# Antibody replacements against a GCN5 family acetyltransferase

The target is a GCN5 family acetyltransferase: MDLYGASRATTPGDPYRRPGRQDFSDRLTTDMRRPGFTMVIAETDGLTGCAFGFPVCGDGSWWLGFEGTLPRRVGQLTVCGGVFAFADIMIRPHPQDRVIARRVQERLLTDRQASLGATLVDHADRPTLSALRSWGWLDIGELRRPLAATTLRALVYPLGDRPHDEAGEPRHHPPRR

The starting antibody Fv, numbered sequentially along each chain: VH: QVQLQESGPGLVKPSETLSLTCTVSGFLIKYSEVHWVRQAPGKGLEWLGVITRGGNTNYNTPFTSRLTISVDTSKNQFSLKLSSVTAADTAVYYCARDNELALAHWGQGTLVTVSS VL: EIVLTQSPDFQSVTPKEKVTITCRASQSVTQLLHWYQQKPDQSPKLLIKHGTTLESGIPSRFSGSGSGTDFTLTINSLEAEDAATYYCQQNYGTPLTFGQGTKLEIK

A model of the two together, with the target as the first chain:
Amino acid sequence: MDLYGASRATTPGDPYRRPGRQDFSDRLTTDMRRPGFTMVIAETDGLTGCAFGFPVCGDGSWWLGFEGTLPRRVGQLTVCGGVFAFADIMIRPHPQDRVIARRVQERLLTDRQASLGATLVDHADRPTLSALRSWGWLDIGELRRPLAATTLRALVYPLGDRPHDEAGEPRHHPPRR
Amino acid sequence: QVQLQESGPGLVKPSETLSLTCTVSGFLIKYSEVHWVRQAPGKGLEWLGVITRGGNTNYNTPFTSRLTISVDTSKNQFSLKLSSVTAADTAVYYCARDNELALAHWGQGTLVTVSS
Amino acid sequence: EIVLTQSPDFQSVTPKEKVTITCRASQSVTQLLHWYQQKPDQSPKLLIKHGTTLESGIPSRFSGSGSGTDFTLTINSLEAEDAATYYCQQNYGTPLTFGQGTKLEIK
């Protein structure tokens, strides 16, 4: 079963695991029209995960509400089109949720031809922040969107291009499904 | 096998323009960023500037009026020009490739002496 | 401009001892701080990126710690080839800046 077709029933019988399901669908519907939109799925013991993202617009609107001064390199990379947003992820309950989530995140960011991944996470979502930091995401500060009540943490993930000659192991496999 | 190699004249007269080339291989120039860093003899490292994807540049404040960094993708070359040089510009000049927001790969450096 | 202040400026050390070098930033650089080694007549070499991440090919006796304003480079069980000057560098603010360097010599 395709995760896209299962998005409405993503967490069977667990209301505590569903708080983001409608928000995920709304964001997906809005964001899927963006140029360069990308979606990946993961399948382990059936359909288990989905994430999507898009290139950040160079006009800087993605960072609107950032408290203080945006790091110079982040601002510069934004203007020149080097930032890819990790916009959202949905993982079905599974014994290896964190491993699957990390794999989906890595797959989404691989081969984006961007210098930086970027994501915004509710400052109160400590489990997500902990996971992202453990995967190498760097917390660069706080952001409050205009008209939004919530405070967000801004995290970035520095991306390297992997020269095939240097690594000697050009590995690429397409997203599943 | 990322490689960077600086080249250019080792001696430049005061008031003239210092001109250096960084020839690169092993990475995609179109999506890469290259920095220039210098080191006066016996001194520390000083960042000069960066050229980013799309040809955008950012220069260290003391150099904004004298420094030009450029790229020629057809030749796999980055260039540095520093005008109106003085003895204070005598240094080893490095190009370095940015990877993951760190200066992961450096050229060997080239000494430029400004002498009247 | 973000000033990075290293300590000490110079240290003479016996092989196999533990060495600690500190870098203090004049304002938070988050984790966008890196450590480089420069041996005489050589180019700088990246050791630690993002405060704590060991670069591929660097011996495990090197480690980095810290976030924000206070960072530490540690060399456990110093070896003779570690005689060099060490620099921290931030890639958070404009301009990019380096610490003044810490020279290590082997007794």

All structures and binding effects here are computed predictions, not measurements.

## Trial 1

VH R97 forms a salt bridge with target D161. Is VH R97→S expected to increase affinity?

Prediction: No, a large decrease is expected, and the complex cannot be modelled confidently. Serine is short and uncharged, so losing the charge pair is a likely cause.

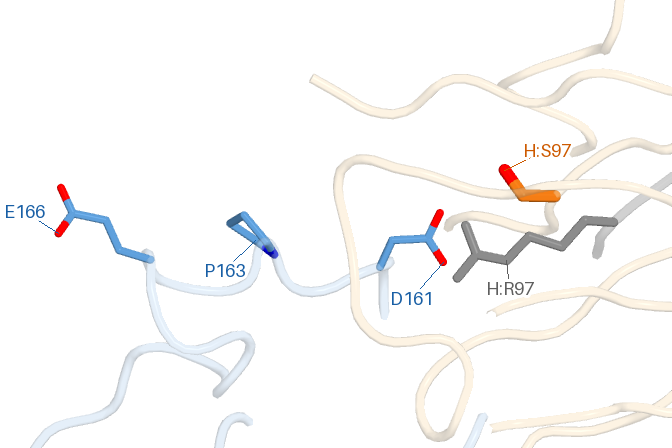
VH R97→S, with the old side chain gray, the new one orange, and target D161, P163 and E166 blue. The close-ups each come from a single predicted structure, whose polar contacts are dashed; the text goes by what most predictions agree on, which may be fewer bonds.

## Trial 2

VH F27 and S32 graze target D161, while VH E33 forms a salt bridge with target R73. Does VH F27→E + S32→L + E33→D bind more tightly or loosely than the parent sequence?

Prediction: Much more loosely, with no reliable placement. An acid near target D161 may be repelled, leucine may crowd the loop, or aspartate may reach target R73 less well.

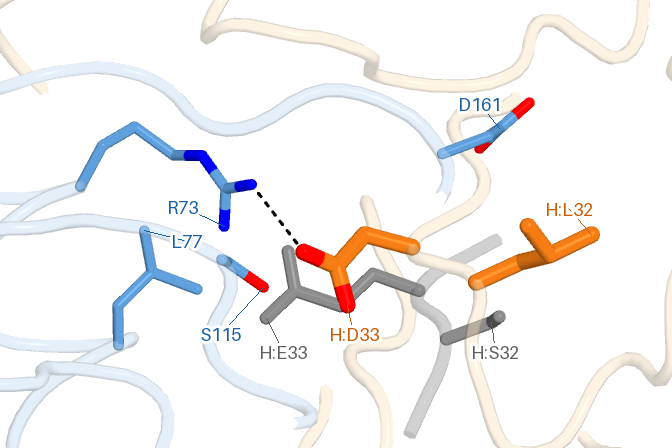
VH E33→D + S32→L with target R73, L77, S115 and D161.

## Trial 3

VH E33 pairs with target R73, and VH E100 rests against target P158 and L159. Is VH E33→W + E100→I an upgrade?

Prediction: No, a steep downgrade, with the binding geometry unresolved. Both acids become hydrophobic, and tryptophan cannot preserve the salt bridge, which may contribute.

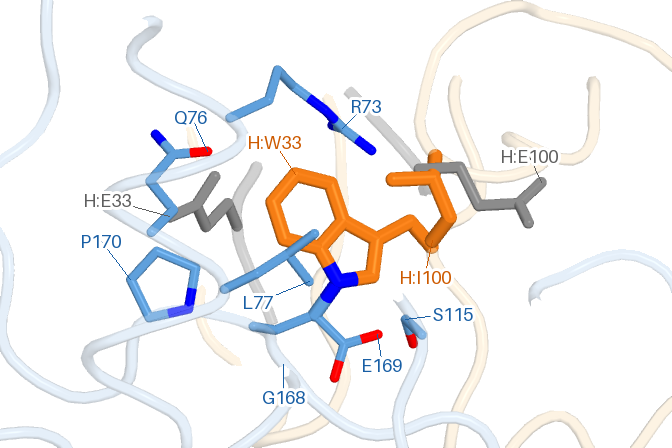
VH E33→W + E100→I with target R73, Q76, L77 and E169.

## Trial 4

VH E33 and D98 form salt bridges with target R73. VL Y92 lies against target P71 and makes a backbone-to-backbone hydrogen bond with target R72. What should we expect from VH E33→R + VH D98→Y + VL Y92→A?

Prediction: Probably greatly diminished binding. No trustworthy arrangement emerges, plausibly because target R73 loses its acidic partners and would face another positive charge.

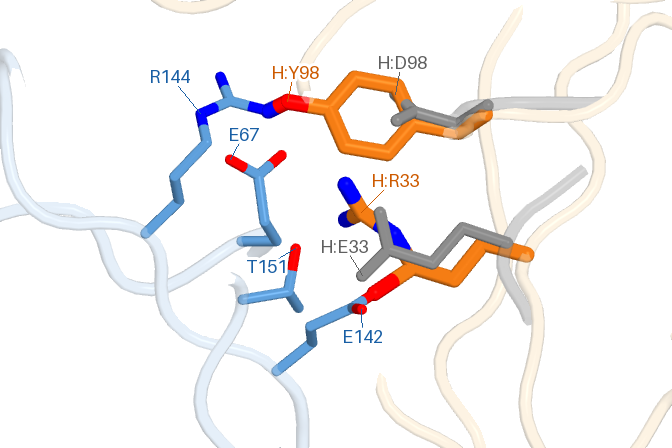
VH E33→R + D98→Y, with the old binder laid onto the new pose, and target E67, E142, R144 and T151.

## Trial 5

VL N91 touches and hydrogen-bonds to target R73. How does VL N91→Y change binding?

Prediction: It erodes binding severely, leaving the pose uncertain. An aromatic ring probably fits poorly where a small polar side chain meets the arginine.

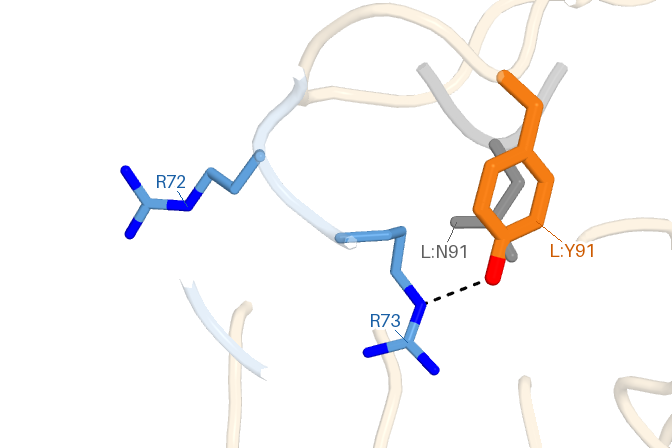
VL N91→Y with target R72 and R73.

## Trial 6

VH F27 brushes target D161, VH V50 brushes target Q76, and VH L101 sits against target L116 and P158. Should VH F27→L + V50→I + L101→F increase affinity?

Prediction: No, a large decrease is expected, with no dependable contacts to explain it. All three positions stay hydrophobic, suggesting that shape matters somewhere among them.

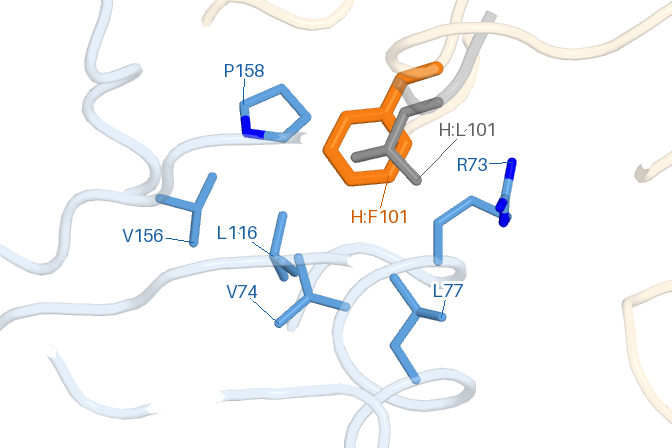
VH L101→F with target R73, L116, V156 and P158.

## Trial 7

VH T52 lightly contacts target Q76 and C80, and VL N91 hydrogen-bonds to target R73. Is VH T52→W + VL N91→W tighter or looser than the parent sequence?

Prediction: Looser. VH W52 lies against target R72, R73 and Q76, while VL W91 touches target R73 without the hydrogen bond. VH R53 also comes close to the like-charged target R73. These polar costs may outweigh the added packing.

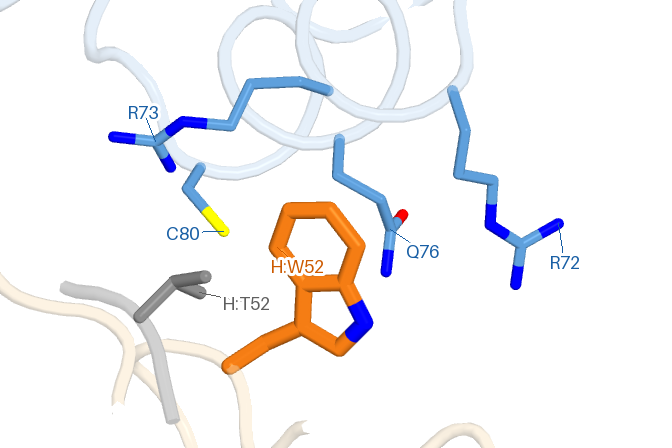
VH T52→W with target R72, R73, Q76 and C80.

## Trial 8

VL Y92 leans on target P71, its backbone bonded to that of target R72. Is VL Y92→V an upgrade?

Prediction: No, a downgrade. Valine keeps those contacts and adds a backbone hydrogen bond with target R73, while VL L32 loses target L138. The contacts do not clearly explain the decline.

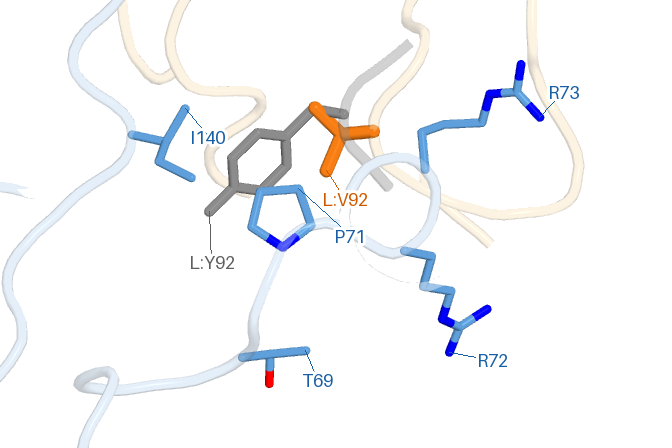
VL Y92→V with target P71, R72 and R73.

## Trial 9

VH G26 has no steady target contact, and VH D98 pairs with target R73. What is the expected outcome of VH G26→L + D98→E?

Prediction: Probably improved binding, and this becomes the parent sequence. The pose shifts: VH E98 forms salt bridges with target R72 and R73, VH L26 grazes target E166, and VL Q31 hydrogen-bonds to the backbone of target D139. Glutamate's longer reach is a plausible reason, though neither replacement is tested alone.

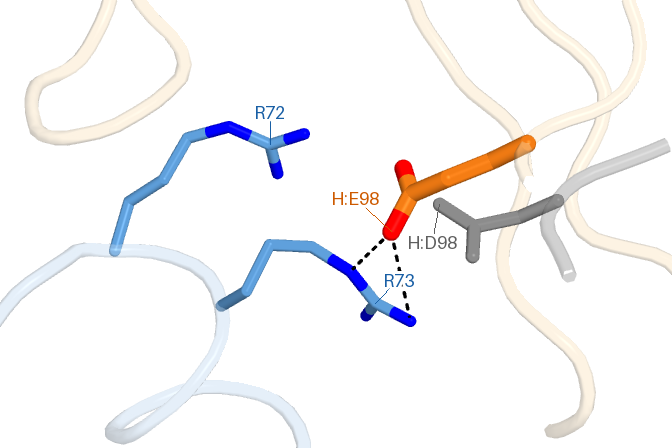
VH D98→E with target R72 and R73.

## Trial 10

VH E98 bridges target R72 and R73, while VH N99 touches target D161 and hydrogen-bonds to its backbone. How does VH E98→D + N99→S change binding?

Prediction: It erodes binding sharply, and no convincing complex forms. Both side chains shorten and may fall short of their partners.

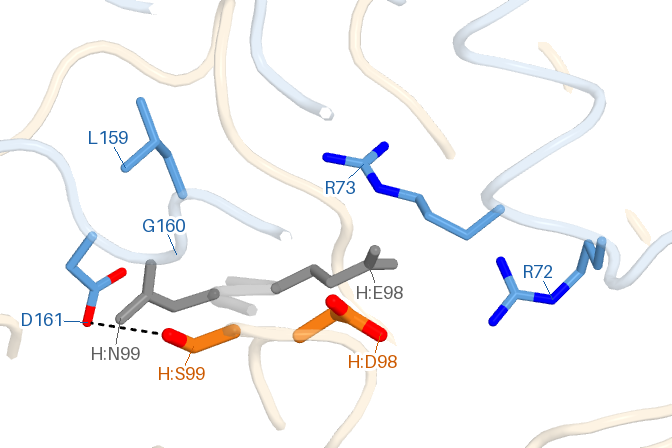
VH E98→D + N99→S with target R72, R73 and D161.

## Trial 11

VL G93 skims target R72, VH E98 pairs with target R72 and R73, and VH N99 holds target D161. Should VH E98→D + VH N99→S + VL G93→S increase affinity?

Prediction: No, a large decrease is expected, again without a reliable pose. Serine at VL 93 fails to rescue the shortened VH pair, which remains the likely problem.

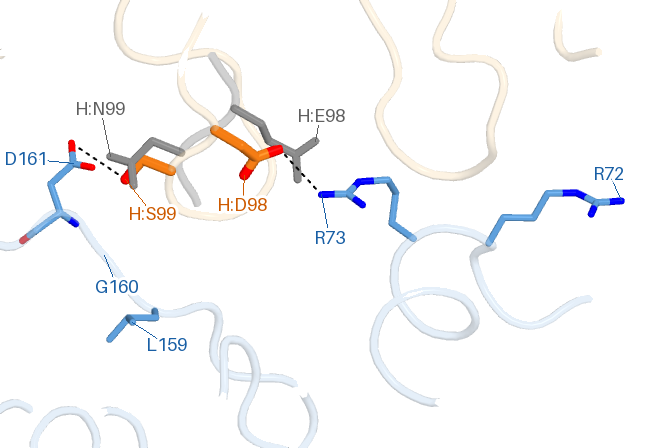
VH E98→D + N99→S with target R72, R73, G160 and D161.

## Trial 12

VH L26 grazes target E166, and VL N91 now hydrogen-bonds to target R72. Is VH L26→H + VL N91→W tighter or looser than the parent sequence?

Prediction: Far looser, with uncertain placement. As in trials 5 and 7, a ring at VL 91 accompanies a loss. That suggests crowding, although the histidine may contribute.

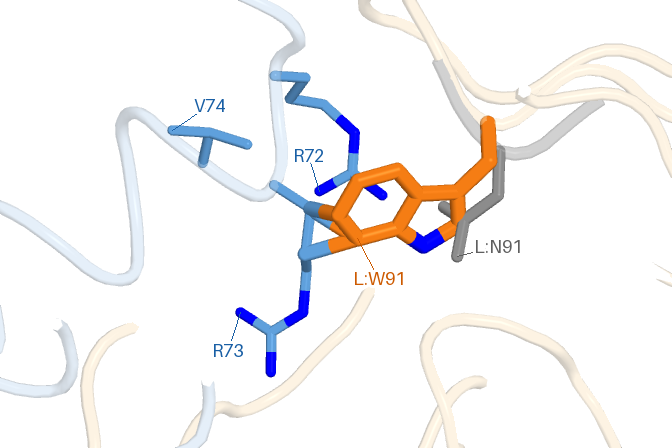
VL N91→W with target R72, R73 and V74.

## Trial 13

VH E33 pairs with target R73. VL Y92 contacts target P71 and hydrogen-bonds to the backbones of target T69 and R72. Is VH E33→D + VL Y92→T an upgrade?

Prediction: No, a major downgrade, with no dependable structure. The shorter acid may pair less well, and threonine, branched near the backbone like valine, may suit VL 92 poorly.

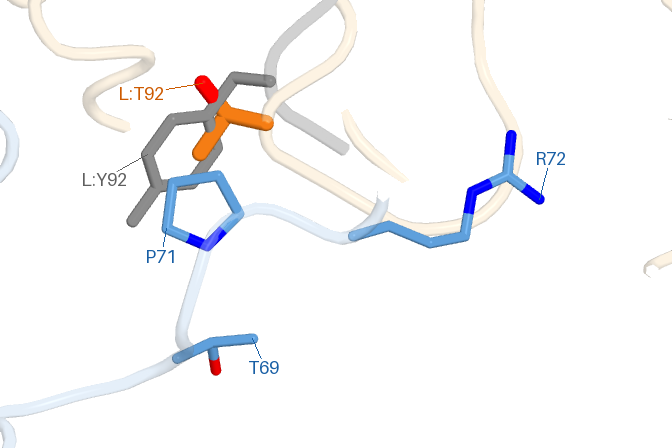
VL Y92→T with target T69, P71 and R72.

## Trial 14

VH L28 just reaches target D165 and E166, and VL T30 rests on target I140. What should we expect from VH L28→Y + VL T30→L?

Prediction: Probably diminished binding. VH Y28 grazes target H164, and VL L30 still meets target I140. VL Q31 loses its hydrogen bond to target D139, and VH E33 its packing against target R73, which may outweigh gains elsewhere.

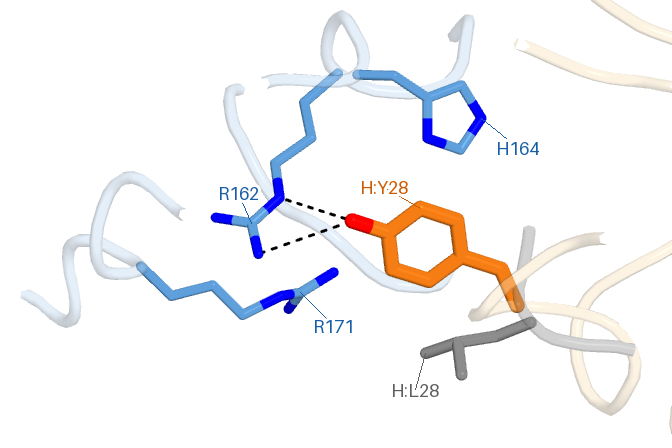
VH L28→Y, with the old binder laid onto the new pose, and target R162, H164 and R171.

## Trial 15

VH E33 packs and pairs with target R73, and VL N91 hydrogen-bonds to target R72. How does VH E33→D + VL N91→D change binding?

Prediction: It erodes binding greatly. VH D33 keeps the salt bridge but loses the packing, VL D91 scarcely reaches target R72, and VL Q31 leaves target L138. Complementary charge apparently needs the right geometry too.

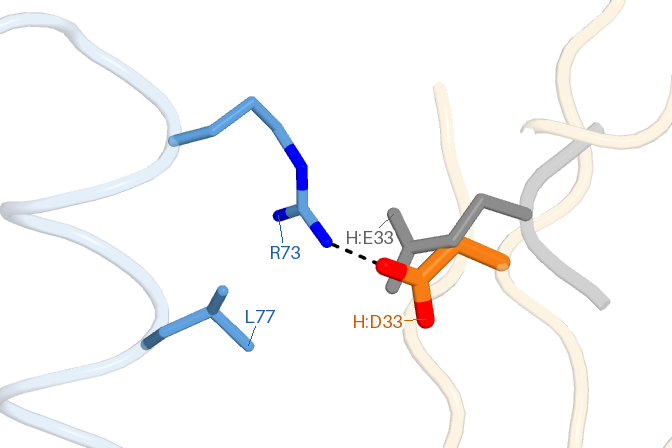
VH E33→D with target R73 and L77.

## Trial 16

VH L26 brushes target E166, VL Y92 engages target T69, P71 and R72, and VL G93 skims target R72. Should VH L26→G + VL Y92→N + VL G93→A increase affinity?

Prediction: Yes, an increase is expected, and all three replacements enter the parent sequence. VL N92 keeps the target P71 and R72 contacts, and VH R97 gains packing against target D161. Neither VH G26 nor VL A93 steadily touches the target. Alanine might stiffen its loop, but the contributions cannot be separated.

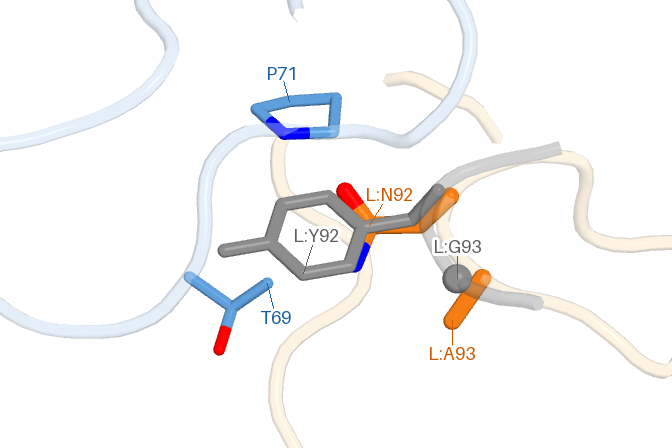
VL Y92→N + G93→A with target T69 and P71.

## Trial 17

VL N91 still hydrogen-bonds to target R72. Is VL N91→D tighter or looser than the parent sequence?

Prediction: Tighter, and it is kept. VL D91 forms a salt bridge with target R72, which VH E98 releases. The pose shifts, and VH Y31 gains contacts with target R73, L77 and C80. Aspartate likely helps by adding charge without bulk. This points to VH E33→D as the liability in trial 15, although the parent sequences differ.

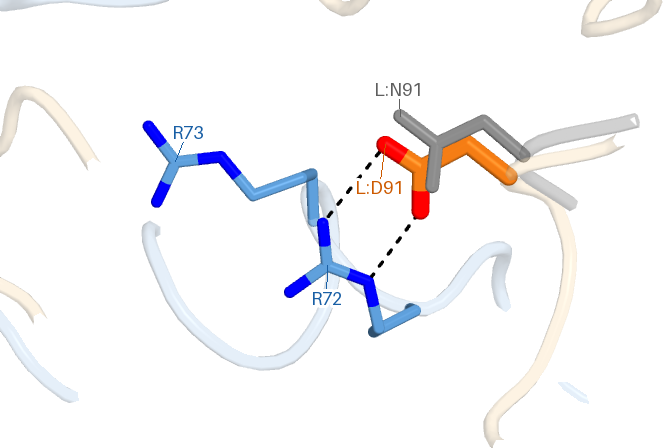
VL N91→D with target R72 and R73.

## What does this target want from a binder?

The best design comes from trial 17 and carries VH D98→E + VL N91→D + VL Y92→N + VL G93→A. It has a confidently modelled interface and is predicted to bind far better than the start.

Its sequence: VH: QVQLQESGPGLVKPSETLSLTCTVSGFLIKYSEVHWVRQAPGKGLEWLGVITRGGNTNYNTPFTSRLTISVDTSKNQFSLKLSSVTAADTAVYYCARENELALAHWGQGTLVTVSS VL: EIVLTQSPDFQSVTPKEKVTITCRASQSVTQLLHWYQQKPDQSPKLLIKHGTTLESGIPSRFSGSGSGTDFTLTINSLEAEDAATYYCQQDNATPLTFGQGTKLEIK

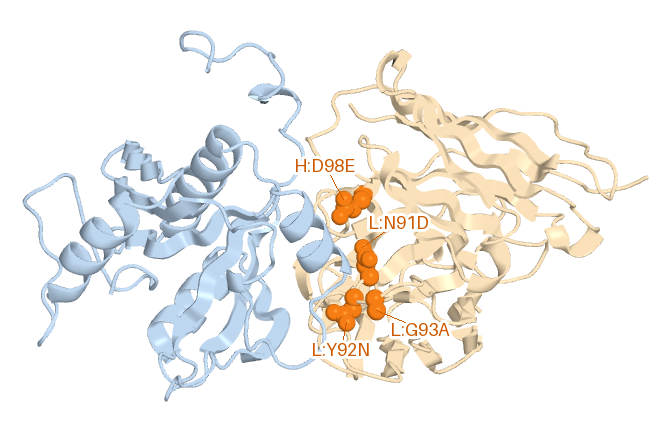
The final complex, with the target pale blue, the binder pale orange, and side chains that differ from the start as orange spheres.

The predictions favor acids around target R72 and R73: glutamate at VH 33 and 98, and compact aspartate at VL 91. At target D161, they favor arginine at VH 97 for a salt bridge, accompanied by VH N99 hydrogen-bonding to the target backbone.

Packing surrounds these charges. VH Y31 lies against target L77 and C80, VH E100 and L101 against target P158, and VL T30 and Q31 against target I140 and L138. VL 92 meets target P71 and the R72 backbone, a role asparagine can fill.

The predictions disfavor serine at VH 97, aromatic rings at VL 91 and valine at VL 92. Replacing VH E33 or shortening VH 98 and 99 also looks costly, though that evidence comes only from combined replacements.